# Designing a minibinder for a DUF3253 domain

The site on this DUF3253 domain-containing protein from Dikarya posed a problem of mixed chemistry. Arginines and lysines surrounded a glutamate, small polar groups and nonpolar patches, and a binder had to accommodate them all. Every structure and binding effect described here was predicted by computation, and none was measured.

Target sequence: MSFLEKKILAMTEAREYPKTICPSEVARALTEDELHSLDCSDWRAAMDPIRREAWSLKERSLLDITQKGEVVAAHDLDEIHGPVRLRRIPEGSGSQQDP

Starting binder, 92 residues: SIELYFDDQIDSLKRIIKEGEESKAFRKVLKEVIKLLKKLKKLKTPEERKKEFKKAKKNFKKMEVKNPLLKRIPDYEYKEIIEELEDLIKKQ

Computed backbone of the complex, before any changes:
């Protein structure tokens, strides 16, 4: 598990379900060393890596990605446009990724 | 739910103000977004929310004219929230 995935899960778990966080909160929490390891000059450059890691977590049923208060129905990250929010799926909730 | 949306955005912006941008102008704009979200949460009808949102857009435009440095506020924390709110309000 990458440090990004660990940070996303930790920060979303700190919120009581069904509360969410903005991905920019994760980006702003990255240290200079973490940004360097991602080849990012600042936290804004980390938004793309964070979105990709969040999608990976969603595919593994560990994370919800929401827009306008609703879980996104997209089948591919490239289908998601506009701001998203991240929400930790509690252990044992039974969220599924099946079509 | 729209209520969860308002609460989550308010909470996120409060955390960002606490830990992020130190500029007085940036904090002022983000606080105005919080104020808008709180007003929208209290309103009961889509028509009331549309009216309040139009007032807020006009106010944000005035603030941006007065201080062009506000364009440096990250889109995820300001302009995209305003755009998302507009879409949400139209949908109701």

Each design was made from the parent, the best binder so far, and compared with it. Spelled-out residue names belong to the binder, and three-letter names to the target unless marked otherwise.

## Helix 1 and the loop at position 77

The first design changed aspartate 8 to glutamate and serine 12 to methionine. The aspartate had lain against Lys19 and hydrogen-bonded to Thr20, while the serine bonded to Glu25 and Arg85. In the model, the pair appeared to impair binding severely. No reliable placement emerged, perhaps because larger side chains crowded this polar patch.

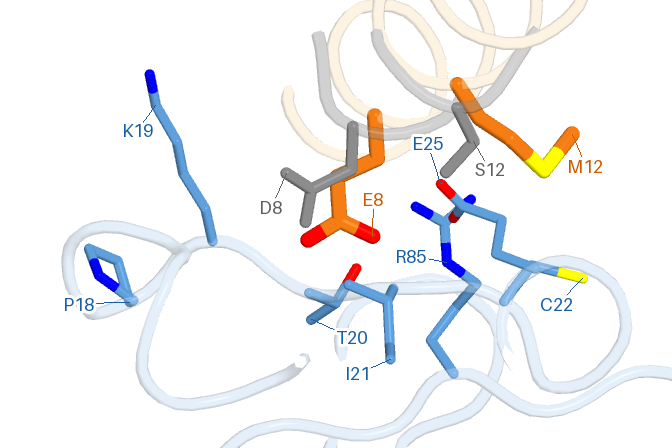
Aspartate 8 to glutamate and serine 12 to methionine near Thr20, Glu25 and Arg85, with old side chains gray, new ones orange and target residues blue. Only one of the repeated predictions is pictured each time, with dashes for its possible hydrogen bonds; the text follows the consensus of the predictions, so the two can differ.

Next came aspartate 8 to threonine with glutamate 77 to glutamine. Glutamate 77 had hydrogen-bonded to Ser24 and formed a salt bridge with Arg28. Carrying both, the binder was predicted to bind far worse than the parent. Its position became uncertain, plausibly from losing negative charge against a basic surface.

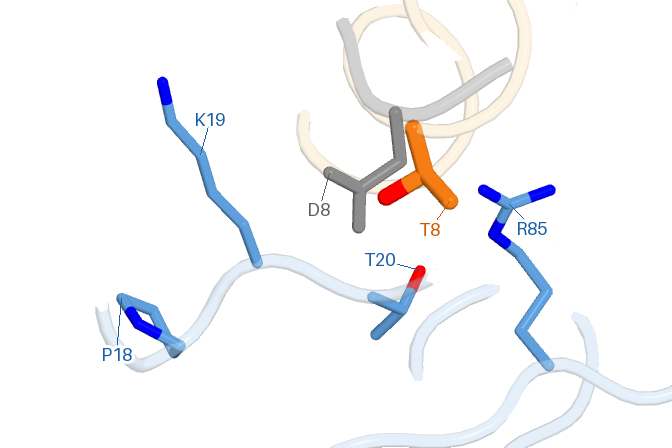
Aspartate 8 to threonine, laid onto the parent's pose, near Lys19, Thr20 and Arg85.

## Helix 5 and its neighbors at the interface

Glutamate 80 to arginine altered a residue that had rested on Pro83. The change seemed to hurt predicted binding. The complex was poorly defined, and a long cation may have been unwelcome on this positive face.

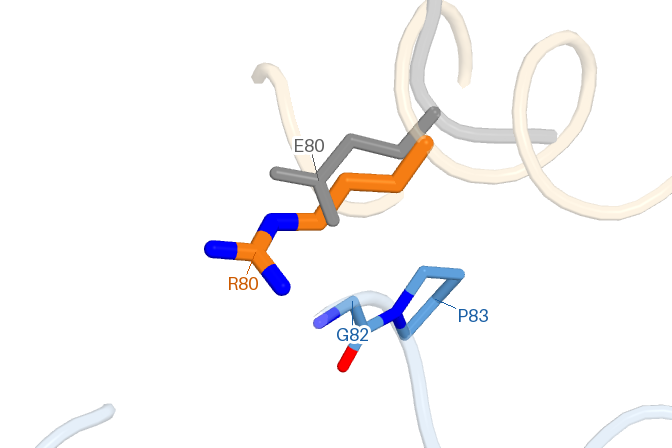
Glutamate 80 to arginine beside Gly82 and Pro83.

Aspartate 11 to threonine was combined with leucine 88 to glutamate. The aspartate had paired with Arg15 of the target, and the leucine only grazed Lys68. Given these mutations, the model expected greatly diminished binding. It found no dependable arrangement, and either mutation could have been responsible.

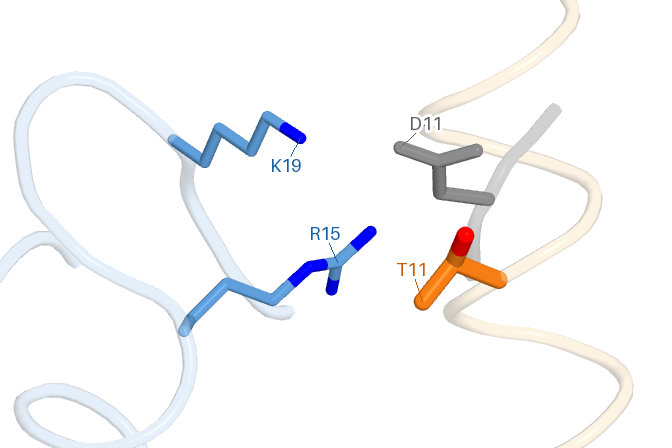
Aspartate 11 to threonine near the target's Arg15 and Lys19.

Leucine 88 to glutamate, at the fringe of Lys68, was then modeled alone. It appeared to weaken predicted binding sharply, again without a settled complex. So marginal a contact did not explain the loss; the leucine may have supported the binder's own fold.

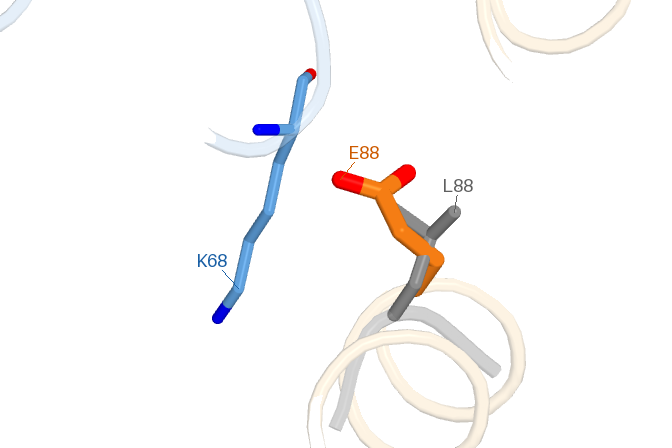
Leucine 88 to glutamate beside Lys68.

Another design joined glutamate 77 to aspartate with glutamate 84 to arginine. The former had engaged Ser24 and Arg28, while the latter touched Pro83 and bonded to the Lys68 backbone. This binder was predicted to bind much worse than the parent, and could not be placed reliably. Shorter reach at 77 or repulsion from Lys68 could have contributed.

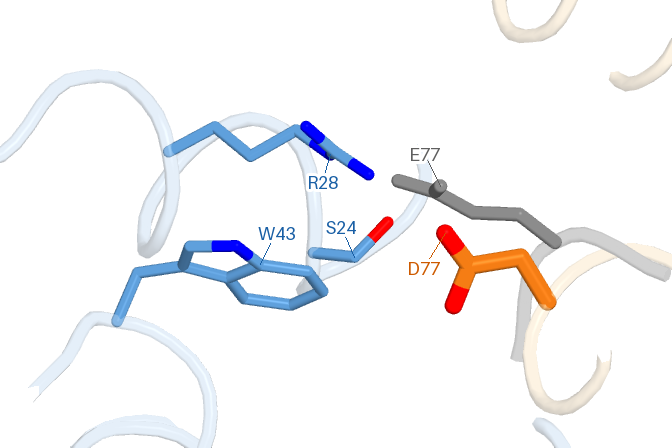
Glutamate 77 to aspartate, laid onto the parent's pose, near Ser24, Arg28 and Trp43.

## The polar face of helix 1

Arginine 15 to methionine came with glutamate 21 to leucine. The arginine had bridged to Glu25 despite sitting near the target's Arg15 and Arg85; the glutamate just brushed Arg28. The changes seemed to hurt modeled binding. Both replacements made only faint contact, the binder's Ile16 left Glu25, and its Asp11 switched from the target's Arg15 to Lys19. The lost Glu25 bridge may have outweighed any relief from repulsion.

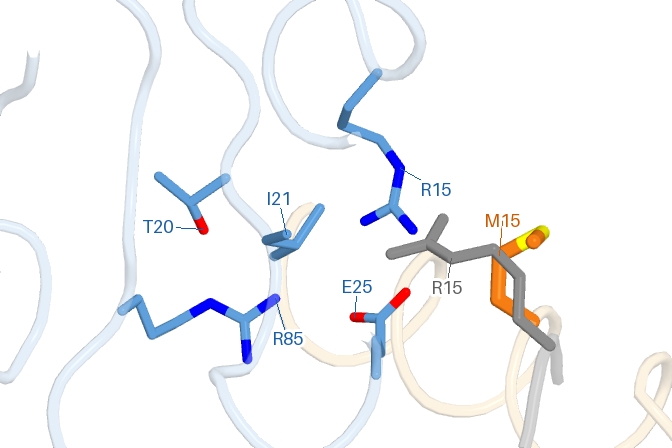
Arginine 15 to methionine near the target's Arg15, Glu25 and Arg85.

Aspartate 8 to glutamate returned, now with glutamine 9 to leucine. The old residues had hydrogen-bonded to Thr20 and Arg85. Given this pair, the model expected diminished binding. Glutamate kept the bond to Thr20's backbone but not its side chain, and leucine merely leaned on Arg85. The binder's Glu84 also lost its Lys68 bond. A thinner hydrogen-bond network was the likely cost.

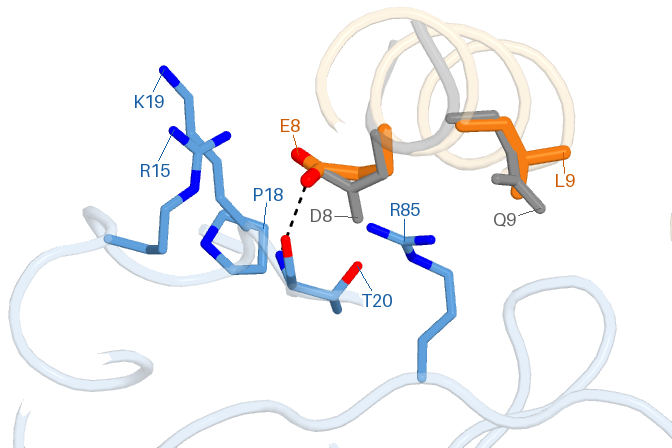
Aspartate 8 to glutamate and glutamine 9 to leucine near Lys19, Thr20 and Arg85.

## The acids facing Lys68 and Pro83

The next design changed glutamate 80 to aspartate and glutamate 84 to aspartate. Both had touched Pro83, and glutamate 84 also bonded to the Lys68 backbone. The pair appeared to enhance predicted binding, and this design became the parent. Aspartate 80 stayed on Pro83, aspartate 84 kept only nonbonded contact with Lys68, and the binder's Ser1 gained a backbone hydrogen bond with Gly69. Shorter acids may have let the binder settle better while keeping its charge.

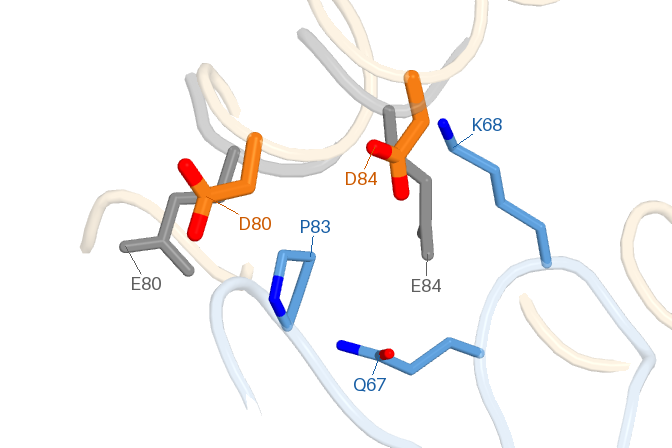
Glutamate 80 to aspartate and glutamate 84 to aspartate near Gln67, Lys68 and Pro83.

## Helix 1 along the target's Thr20 to Ala29

Glutamate 19 to methionine was paired with tyrosine 78 to phenylalanine. Neither old residue had touched the target consistently. Carrying both, the binder was predicted to bind about like the parent, which was retained. Methionine reached Glu25 and Arg28 while phenylalanine stayed out of contact, so new packing brought no net gain.

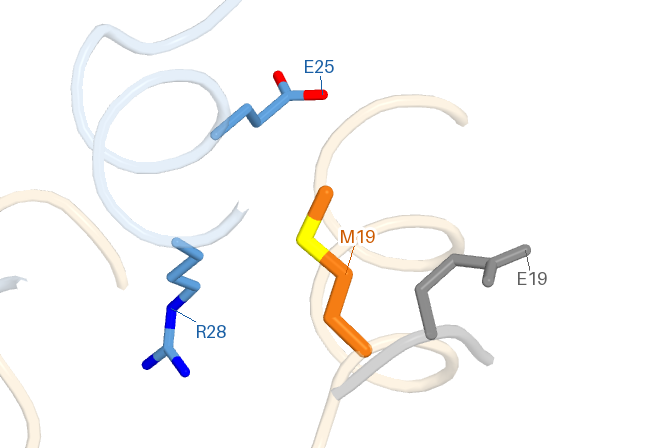
Glutamate 19 to methionine near Glu25 and Arg28.

Glutamate 19 to methionine was then tested alone, again replacing a residue without a steady partner. The change seemed to help predicted binding and was carried forward. Methionine lay across Glu25, Arg28 and Ala29, probably covering their nonpolar carbons. The binder's Asp8 gained a salt bridge with Arg85, its Asp11 one with Lys19, and its Pro74 met Arg44, though contacts with Gly69 and Pro18 were lost. By inference, phenylalanine 78 had offset the benefit.

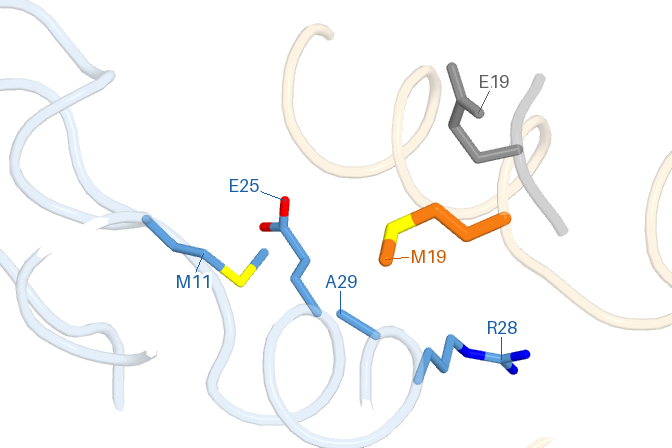
Glutamate 19 to methionine near Met11, Glu25, Arg28 and Ala29.

Aspartate 8 to threonine was next combined with aspartate 84 to glutamine. The first had held Thr20 and Arg85, and the second rested on Lys68. The model expected greatly diminished binding. Threonine lost the Thr20 bonds and the Arg85 salt bridge, and glutamine's new bond to the Pro83 backbone evidently could not compensate.

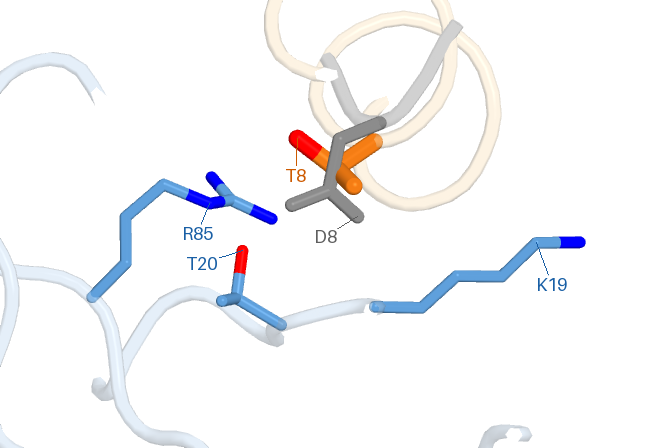
Aspartate 8 to threonine near Lys19, Thr20 and Arg85.

Methionine 19 to glutamine came with glutamate 21 to alanine. The methionine had spanned Glu25, Arg28 and Ala29; the glutamate had no steady partner. The modeled pair appeared to impair binding. Glutamine kept only Arg28, which alanine scarcely reached. Reduced nonpolar coverage was a likely cause, despite a new bridge from the binder's Glu22 to Arg44.

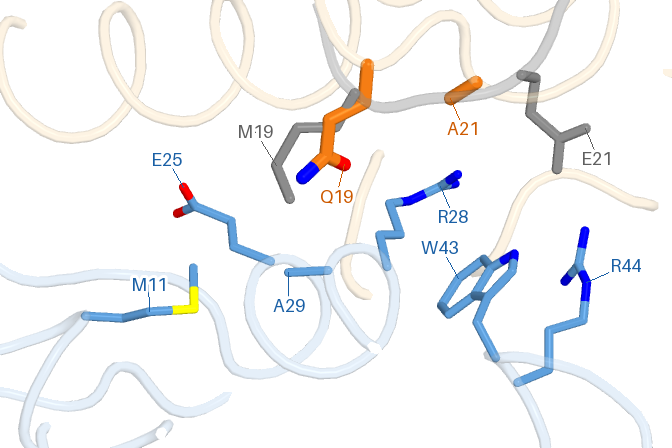
Methionine 19 to glutamine and glutamate 21 to alanine near Glu25, Arg28 and Ala29.

Serine 12 to glutamate replaced the hydroxyl that had bonded to Glu25 and Arg85. This binder was predicted to bind far worse than the parent, with no trustworthy placement. As with methionine earlier, the space was probably too tight, and here the acid would also have repelled Glu25.

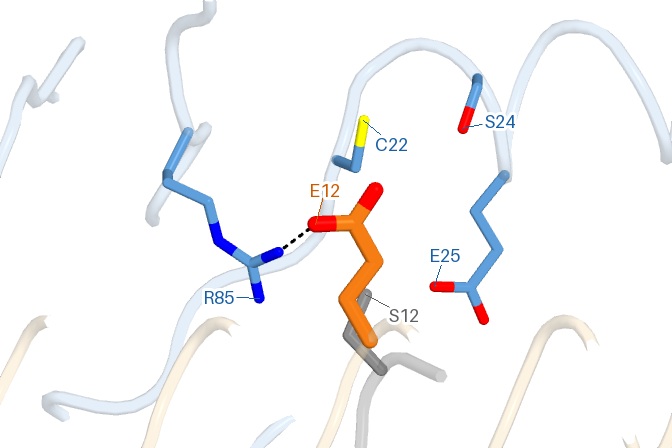
Serine 12 to glutamate near Ser24, Glu25 and Arg85.

## The face around Ser24, Trp43 and Arg44

Glutamate 21 to aspartate accompanied glutamate 77 to aspartate. Position 21 had lacked steady contact, whereas 77 engaged Ser24 and Arg28. The changes seemed to hurt predicted binding badly. Both aspartates bridged to Arg28, but 77 no longer reached Ser24, and the binder's Asp8 lost its Arg85 bridge. Charge without the right reach apparently fell short.

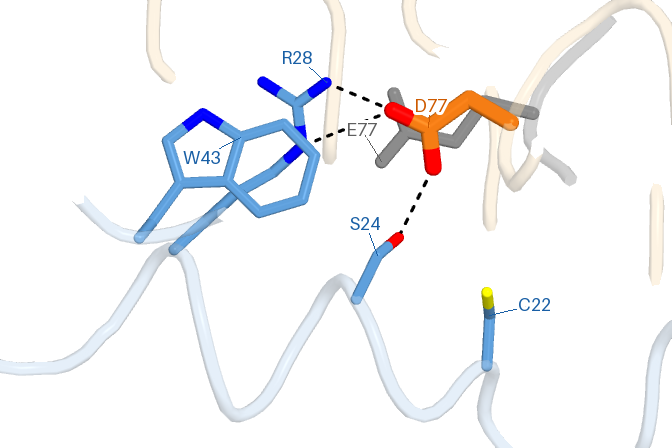
Glutamate 77 to aspartate near Ser24, Arg28 and Trp43.

Arginine 72 to glutamate was paired with tyrosine 76 to leucine. The arginine's backbone had bonded to Arg44, and the tyrosine lay against Ser24, Trp43 and Met47. Given both, the model expected much weaker binding. Glutamate made no steady contact, leucine only skimmed Arg44, and the binder's Pro74 left Trp43 and Arg44. Losing the broad aromatic ring may have loosened this patch, though the charge reversal could also have mattered.

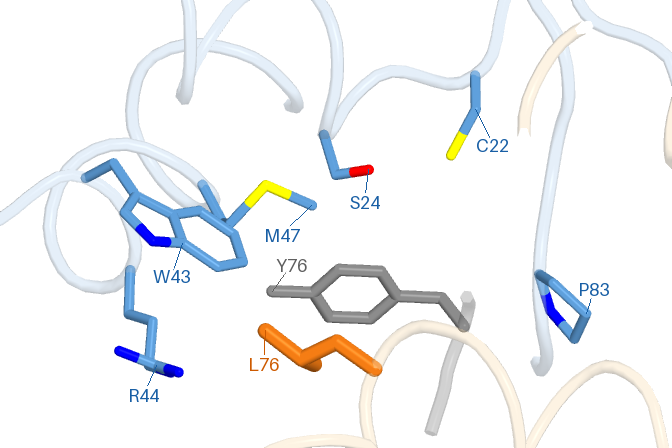
Tyrosine 76 to leucine near Ser24, Trp43, Arg44 and Met47.

Valine 29 to alanine was combined with arginine 72 to lysine. The valine had made no steady target contact, while the arginine's backbone bonded to Arg44. The pair appeared to enhance predicted binding and was kept. Lysine preserved that bond, alanine stayed clear of the target, and the binder's Leu4 regained Pro18. These contacts did little to explain the gain.

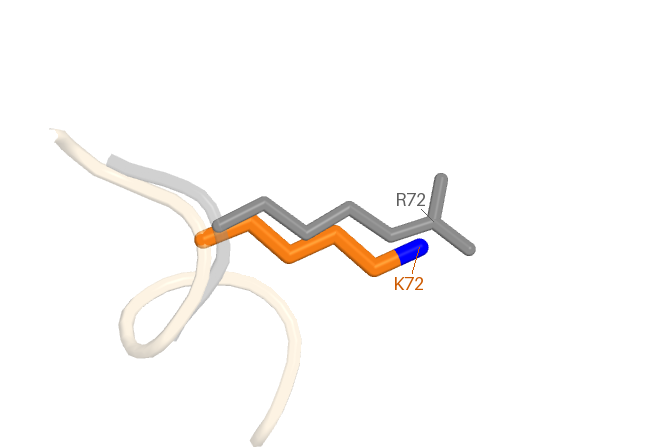
Arginine 72 to lysine, with no target residue close enough to be drawn.

## What the target favored

That design was the best overall, with a confidently modeled interface and far better predicted binding than the start. It carried Met19, Ala29, Lys72, Asp80 and Asp84.

Final binder: SIELYFDDQIDSLKRIIKMGEESKAFRKALKEVIKLLKKLKKLKTPEERKKEFKKAKKNFKKMEVKNPLLKKIPDYEYKDIIEDLEDLIKKQ

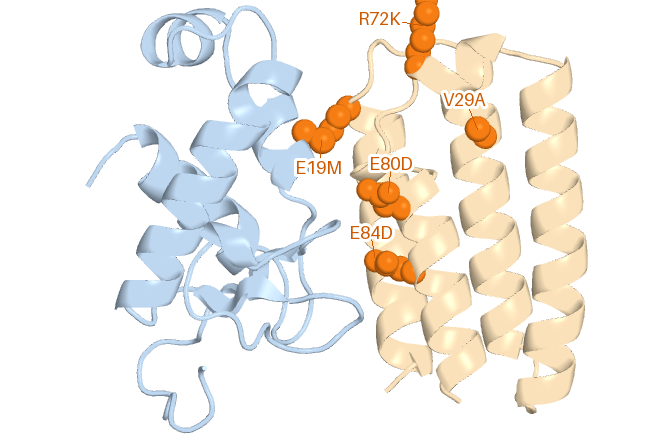
The final complex, with the target pale blue, the binder pale orange and side chains that differ from the start as orange spheres.

The predictions favored precisely sized polar groups on the binder: aspartate 8 for Thr20 and Arg85, small serine 12 and arginine 15 for Glu25, glutamate 77 for Ser24 and Arg28, and short acids at 80 and 84 for Pro83 and Lys68. They also favored nonpolar coverage, from methionine 19 over Glu25 to Ala29 and tyrosine 76 against Trp43 and Met47. Many of these preferences rested on paired mutations. The clearest things to avoid, each tested alone, were glutamate at 12 or 88 and arginine at 80.